Engineer: The site is a mostly helical surface where greasy side chains lie among arginines and other polar groups. How does a binder cover the hydrocarbon while leaving those groups satisfied? The target is a RelE/ParE family toxin from a Bacteroidales type II toxin-antitoxin system, and the binder is a nanobody, numbered sequentially along its chain.

Target: MKRYEVIITENAQQDLRDLSNTIIFEYKSPITAIRYLRGIYDEFRWLQSNAESLKIQTSKSFAKFGFNTRRINYKKMAIIYCVVANIVYIKRVIPAGTINVIK

Starting nanobody: EVQLVESGGGLVQAGGSLRLSCAASGSISDAFFVGWYRQAPGKQRVVVASILMGGIINYSNSVKGRFTISRDNAKNTVYLQMNSLKPEDTAVYYCWLYFGDDSDYWGQGTQVTVSS

A model of the two together, with the target as the first chain:
Amino acid sequence: MKRYEVIITENAQQDLRDLSNTIIFEYKSPITAIRYLRGIYDEFRWLQSNAESLKIQTSKSFAKFGFNTRRINYKKMAIIYCVVANIVYIKRVIPAGTINVIK
Amino acid sequence: EVQLVESGGGLVQAGGSLRLSCAASGSISDAFFVGWYRQAPGKQRVVVASILMGGIINYSNSVKGRFTISRDNAKNTVYLQMNSLKPEDTAVYYCWLYFGDDSDYWGQGTQVTVSS
Repeated sequence: MKRYEVIITENAQQDLRDLSNTIIFEYKSPITAIRYLRGIYDEFRWLQSNAESLKIQTSKSFAKFGFNTRRINYKKMAIIYCVVANIVYIKRVIPAGTINVIK
Repeated sequence: EVQLVESGGGLVQAGGSLRLSCAASGSISDAFFVGWYRQAPGKQRVVVASILMGGIINYSNSVKGRFTISRDNAKNTVYLQMNSLKPEDTAVYYCWLYFGDDSDYWGQGTQVTVSS
């Protein structure tokens, strides 16, 4: 079974910081907020073994994320990534509704 | 079961500094989230600083630039360095840890009192 190292890029780290800031500081229930964030990290863990089982996106809206990007959804969020050799680069973690804007 | 004990609170003059420690009875290396919360008299408990797995650190706007959260996995301890303290920082400070198996633990709290 092929295994991948998952690297969270600087842009994705900023996306996660922004999401965390919204969820952690605005929700009254600490455990509900953190379970949401854990779900996103569970998807990162799933990619360690499954990164190439999802199709490369060919739509115009994905060109801005670079070559050979792929998508996995978690709730309202899209996780945008690419695979180079045995490395998964998490490029963005953004609301799915923001993907379709053509630059 | 993990037990958490906060320490380092006390009475301090405005402008002063304190360092809070949260000692865990077990390993914190697998903690998904570590956070410092505070509860002022008559107020709700609110988060002031946190570390998410992967090293994502957040601070509330009221403490940015003055407080620093850190952790030492070898000592199973979480820290909150509190500088430039203000009377508004007066509260009981609690640590909270959340683990990937969905378990979570609160400490009993340490009082911080900042006099003007």

Analyst: Every structure and outcome here is computed, and none is measured. Each trial makes changes to the template, the best binder so far.

Engineer: Does N58H+W96V+Y98G make the binder less sticky?

Analyst: Yes, far less, by prediction. In the template, N58 in CDR2 touches target F25, while CDR3's W96 and Y98 together cover target P30, I31, I34, R35 and R38. The variant has no reliable pose. Losing two large rings plausibly strips that cover, though no change is isolated.

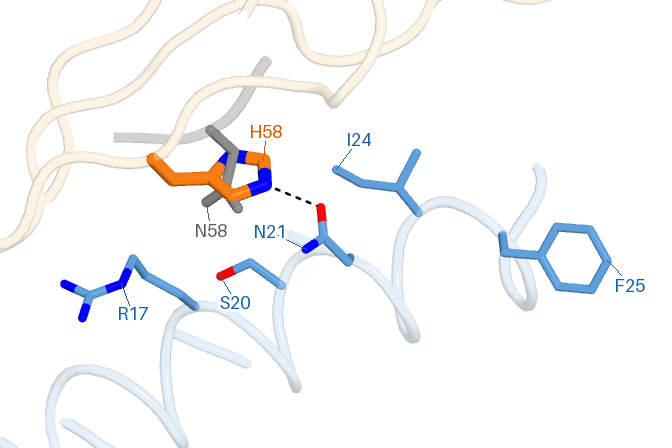
N58H near target R17, S20, N21, I24 and F25, with the old side chain gray, the new one orange and the target blue. Throughout, dashed lines are the polar contacts of just the one model drawn; the text counts only contacts that most of the models share.

Engineer: Report the expected outcome of F33Y+L52F.

Analyst: Likely improved, so this becomes the template. In CDR2, L52 touches target L37 and Y41, whereas F52 spans S20, I24, A33, I34 and L37. The broader ring seems to fill this largely nonpolar patch better, though the credit is shared. In CDR1, Y33 keeps target I34 but loses I24. Binder N58 gains a hydrogen bond to target S20, and binder W96 leaves target P30 and I31.

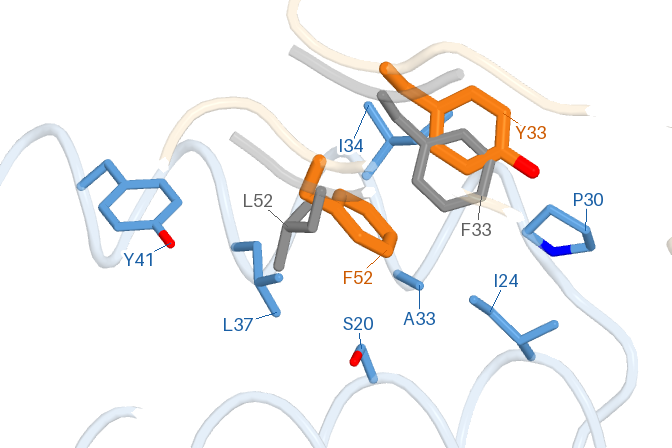
F33Y+L52F among target S20, I24, P30, A33, I34, L37 and Y41.

Engineer: Up, down or flat: binding after S50G+F52L+F99Y?

Analyst: Sharply down, as modelled. Back as leucine, position 52 holds only target I24 and L37. Positions 50 in CDR2 and 99 in CDR3 lose their faint contacts with target I24 and R38, and neighbouring contacts reshuffle. The missing ring is the likeliest cause, although glycine may also loosen the binder.

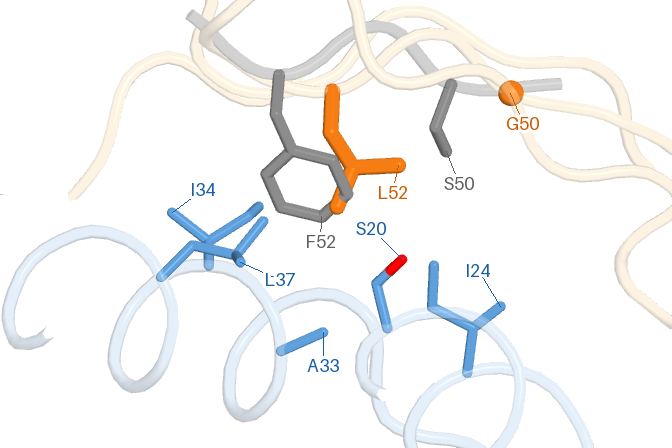
S50G+F52L beside target S20, I24, A33, I34 and L37.

Engineer: How does Y59R+Y98D compare with the template in affinity?

Analyst: It is predicted to fall short. Y98 covers target I31 and I34, but aspartate keeps only I34 and puts a charge beside hydrocarbon. Binder D102 also loses its salt bridge to target R38, and binder N58 its bond to R17. Position 59 in CDR2 only grazes target F25 either way, so I suspect 98 more.

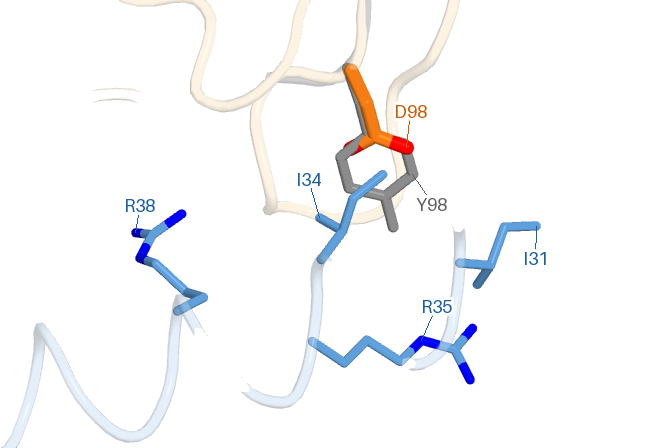
Y98D with target I31, I34, R35 and R38.

Engineer: With N58I alone, is the binder less sticky?

Analyst: Yes, the prediction is weaker binding. N58 hydrogen-bonds to target S20 and the backbone of R17, and rests on I24. Isoleucine lies against target N21 and F25 but can make neither bond. Added packing apparently does not repay the loss of well-placed polar partners.

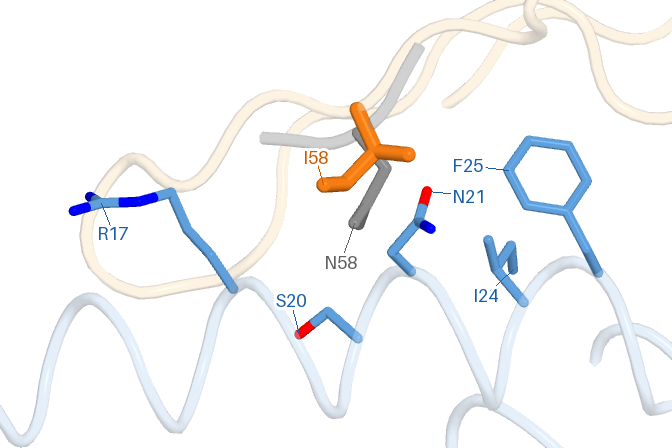
N58I near target R17, S20, N21, I24 and F25.

Engineer: What outcome is expected from F32Y+F52I?

Analyst: Likely much impaired, with no dependable pose. In the template, F32 in CDR1 sits against target I34, L37, R38 and Y41, sharing the first two with binder F52. A hydroxyl at 32 may be hard to bury, and branched isoleucine may fill the space at 52 poorly. Either could be responsible.

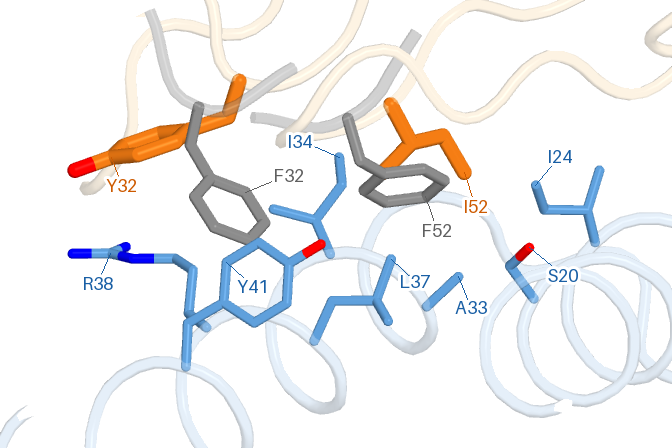
F32Y+F52I with target S20, I24, A33, I34, L37, R38 and Y41.

Engineer: F32L+I56L+Y59Q: up, down or flat?

Analyst: Far down in the prediction, and the binder finds no convincing placement. The changes remove the F32 ring, reshape CDR2's I56, which lies along target Q13, L16 and R17, and replace the peripheral Y59. Everything stays uncharged, so shape may be what matters.

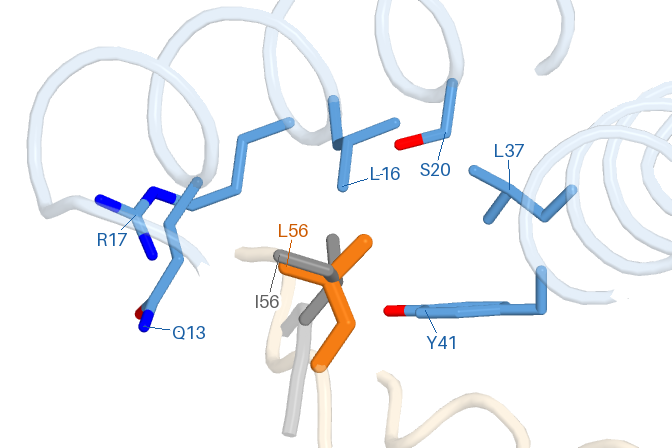
I56L beside target Q13, L16, R17, S20, L37 and Y41.

Engineer: Where does F32Y+Y33L+I57E stand against the template?

Analyst: Its predicted affinity falls far short. Both CDR1 rings touching target I34 are altered, and I57 in CDR2, which just brushes target R17, becomes acidic. Glutamate might pair with that arginine, but there is no trustworthy pose to show it. Tyrosine at 32 again accompanies a loss, again with other changes.

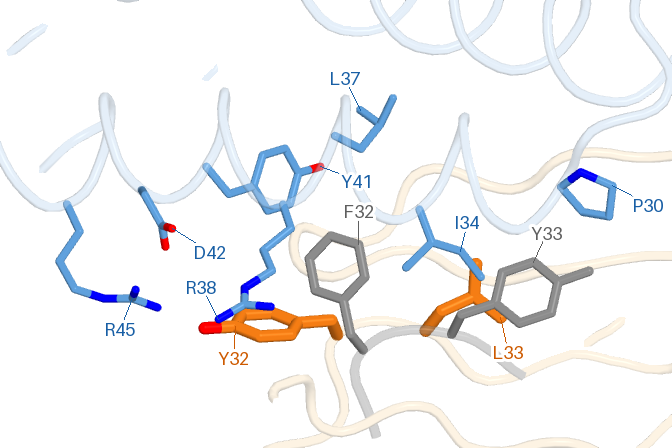
F32Y+Y33L near target P30, I34, L37, R38, Y41, D42 and R45.

Engineer: Does F32V+Y33R+D102A reduce stickiness?

Analyst: Yes, greatly, in the model, and the binder docks differently. V32 retains only target Y41, R33 leaves target I34 to hydrogen-bond with Q13, and A102 in CDR3 cannot form the salt bridge to target R38. With both hydrophobic cover and charge pairing removed, the original pose probably has too little holding it.

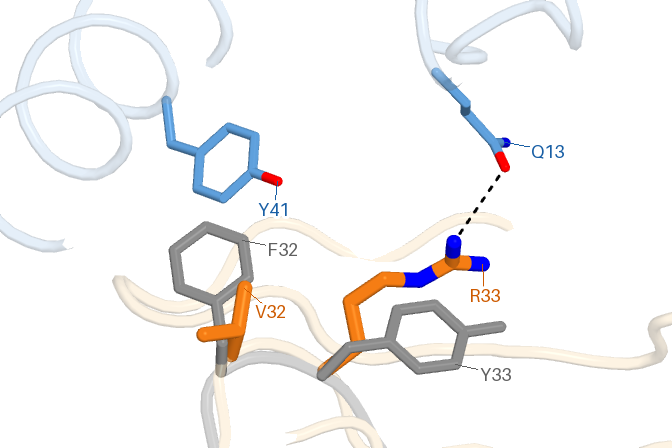
F32V+Y33R with target Q13 and Y41, the old binder laid onto the new pose.

Engineer: Give the expected result of Y33R+G54E+Y59K.

Analyst: Likely impaired by a wide margin, without a settled pose. Arginine replaces a ring that rests on target I34, where charge would be costly to bury. G54 in CDR2 skims target Y41, and Y59 skims N21 and F25. Any of these new charges could contribute.

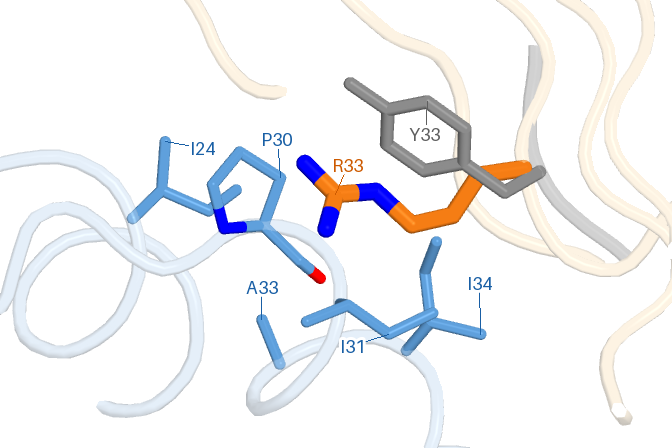
Y33R near target I24, P30, I31, A33 and I34, the variant laid onto the template's pose.

Engineer: Which way does binding go after Y33T+G100W?

Analyst: Steeply down, by computation. T33 still touches target I34, but framework Y37 on the binder loses target P30. In CDR3, W100 keeps glycine's backbone hydrogen bond to target R38 and adds packing on R38 and R45. The contacts hardly explain so large a drop; threonine may be too small, or tryptophan too bulky.

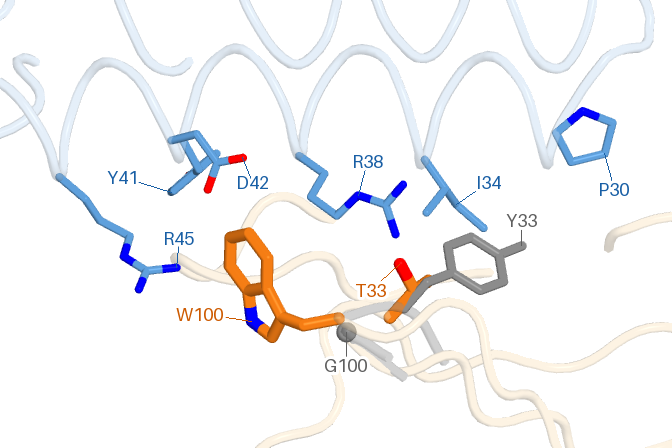
Y33T+G100W with target P30, I34, R38, Y41, D42 and R45.

Engineer: How does I56T+I57V compare?

Analyst: It is expected to fall well short, and no firm pose emerges. I57 is marginal, whereas I56 covers target L16 and the carbon stretches of Q13 and R17. Shorter, polar threonine would do that poorly, making it the likelier culprit.

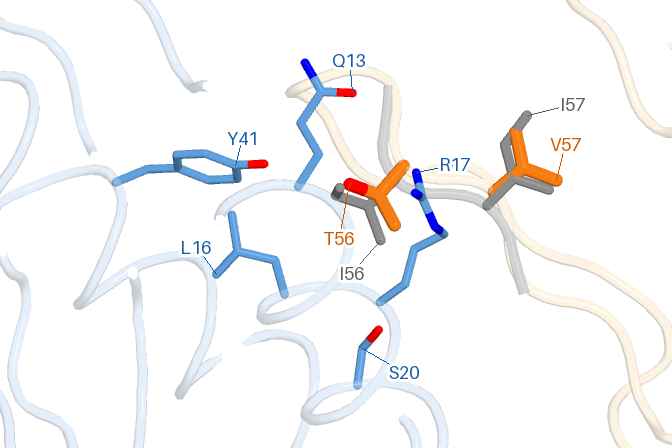
I56T+I57V near target Q13, L16, R17, S20 and Y41, the variant laid onto the template's pose.

Engineer: Is the binder less sticky with N58D+Y98W+F99R?

Analyst: Yes, much less, as predicted, with its placement uncertain. Aspartate lacks the hydrogen-bond donor of N58's amide, tryptophan enlarges the ring on target I31 and I34, and R99 puts positive charge near target R38. The three effects cannot be separated.

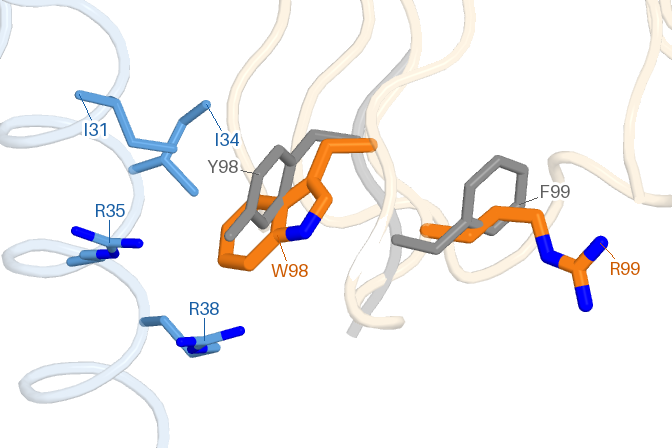
Y98W+F99R near target I31, I34, R35 and R38, the variant laid onto the template's pose.

Engineer: Report what to expect from F32W.

Analyst: Likely impaired. Tryptophan keeps target R38 but loses I34, L37 and Y41. Since this change stands alone, it shows that the predictions prefer phenylalanine here, presumably because the larger ring cannot seat itself in the same space.

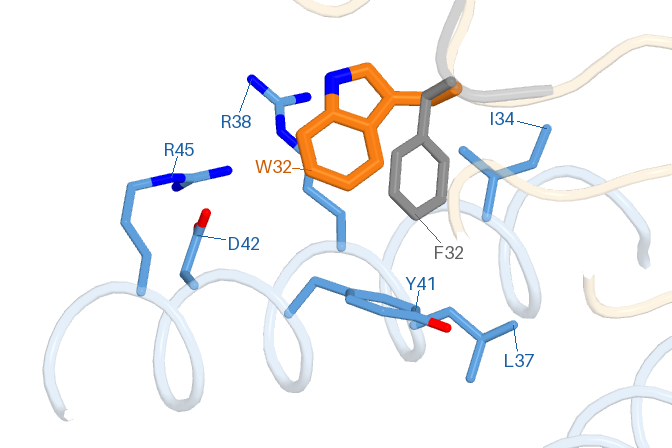
F32W with target I34, L37, R38, Y41, D42 and R45.

Engineer: Up, down or flat for F52I+I56Y+D102N?

Analyst: Well down, in the model. I52 holds only target L37. Y56 keeps target Q13 and reaches Y41 but gives up L16 and R17, while N102 reduces the salt bridge with target R38 to a hydrogen bond. Binder N58 also loses its bond to target R17. Several anchors weaken together.

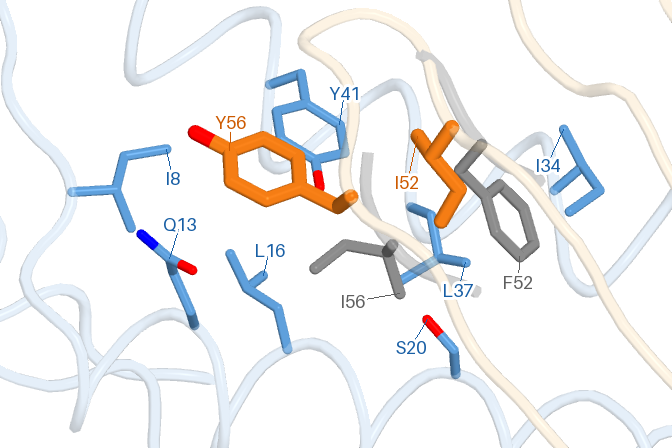
F52I+I56Y among target I8, Q13, L16, S20, I34, L37 and Y41.

Engineer: How does G100L measure up in affinity?

Analyst: It is predicted to outperform the template, and replaces it. The backbone hydrogen bond to target R38 persists, and binder N58 adds packing on target S20. That explains little. A residue less flexible than glycine may steady CDR3, but this is inference, and it evidently does not rescue the earlier variant with tryptophan here.

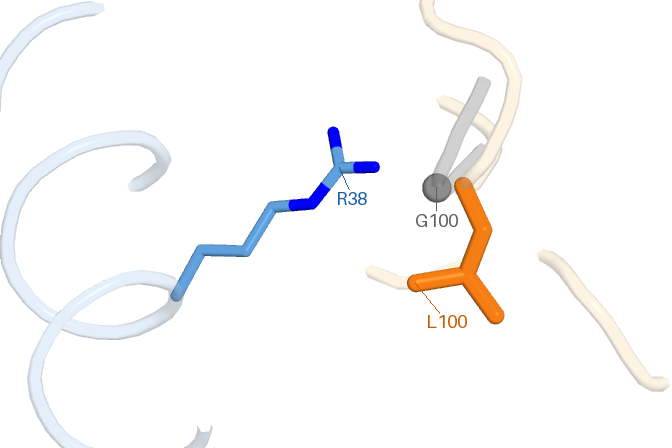
G100L beside target R38.

Engineer: Does Y59F+L100D make it less sticky?

Analyst: No, about equally sticky by prediction, so the template stays. F59 grazes target N21 and F25 just as tyrosine does, and D100 keeps the bond to target R38. Unless the changes offset each other, position 100 seems to rely on its backbone more than on a greasy side chain.

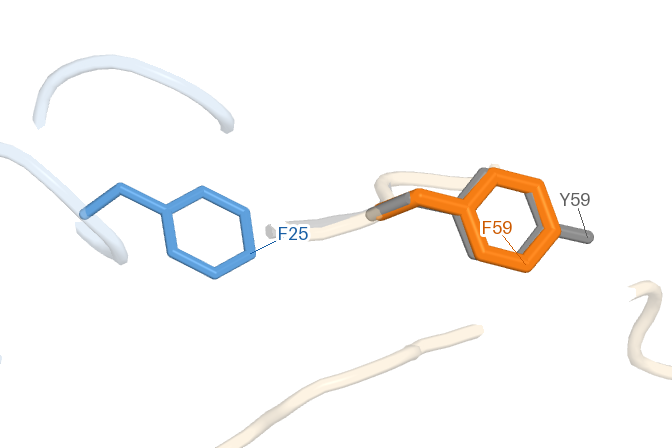
Y59F beside target F25.

Engineer: What is the expected outcome of Y33W+Y98R?

Analyst: Likely impaired. W33 touches only target I34, as tyrosine does. R98 keeps I34 but loses I31 and comes close to target R35. Repulsion between those arginines is a plausible cause, though tryptophan may share the blame.

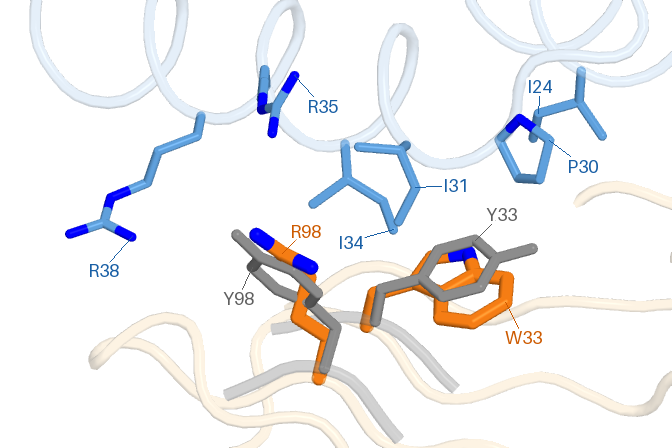
Y33W+Y98R with target I24, P30, I31, I34, R35 and R38.

Engineer: And binding after I28L+G55I+W96L: up, down or flat?

Analyst: Up, as computed, and these changes are kept. Position 28 in CDR1 has no lasting target contact either way. In CDR2, I55 reaches target I8 and Q13, where glycine touches nothing, and binder M53 gains target L16 and L37. L96 only grazes target I34, which tryptophan covers, and binder Y98 loses target I31. The wider CDR2 footprint probably outweighs those losses, though no change is tested alone.

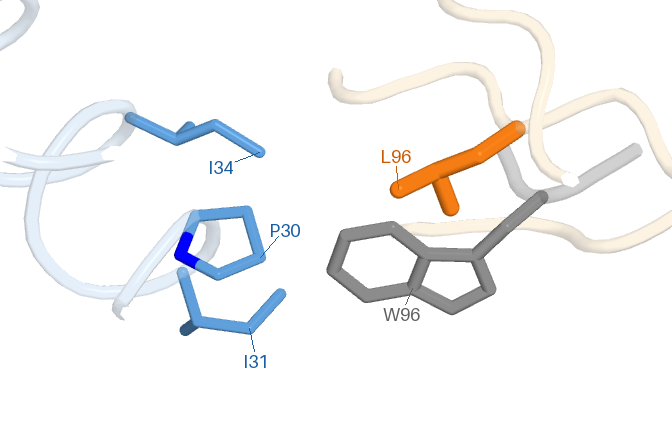
W96L near target P30, I31 and I34.

Engineer: Which design is best overall?

Analyst: The one carrying F33Y+L52F, G100L and I28L+G55I+W96L. It is predicted to bind far better than the start, with a confidently modelled interface.

Final nanobody: EVQLVESGGGLVQAGGSLRLSCAASGSLSDAFYVGWYRQAPGKQRVVVASIFMGIIINYSNSVKGRFTISRDNAKNTVYLQMNSLKPEDTAVYYCLLYFLDDSDYWGQGTQVTVSS

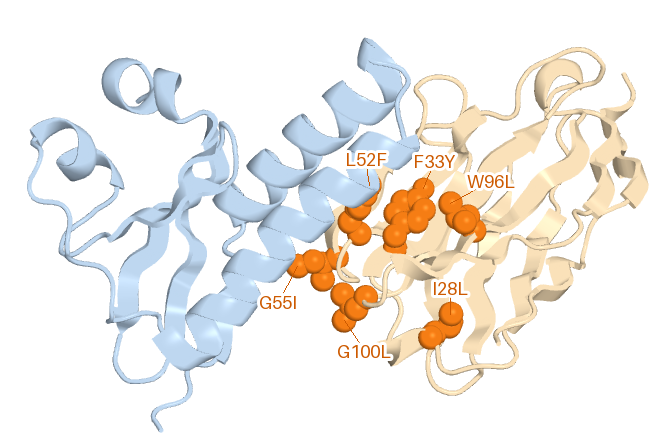
The final complex, with the target pale blue, the binder pale orange and side chains that differ from the start as orange spheres.

Engineer: So what does this target want from a binder?

Analyst: The predictions favor a closely fitted hydrophobic core, with phenylalanines at binder 32 and 52 sharing target I34 and L37, and tyrosines at 33 and 98 adding cover on I34. Aliphatic CDR2 side chains, M53, I55 and I56, extend the interface across target I8, Q13 and L16, while framework Y37, V47 and S60 meet target P30, I24 and F25.

Around that core, they favor specific polar partners: asparagine at 58 for target S20 and the R17 backbone, and aspartate at 102 plus the backbone of 100 for target R38. Leucine is preferred to glycine at 100, and in the final model it also lies against target R38 and Y41.

The clearest things to avoid are tryptophan at 32 and isoleucine at 58. On the evidence of combined changes, the predictions also disfavor shrinking the rings at 32, 33 or 52, replacing I56, and placing charge at 33 or 98.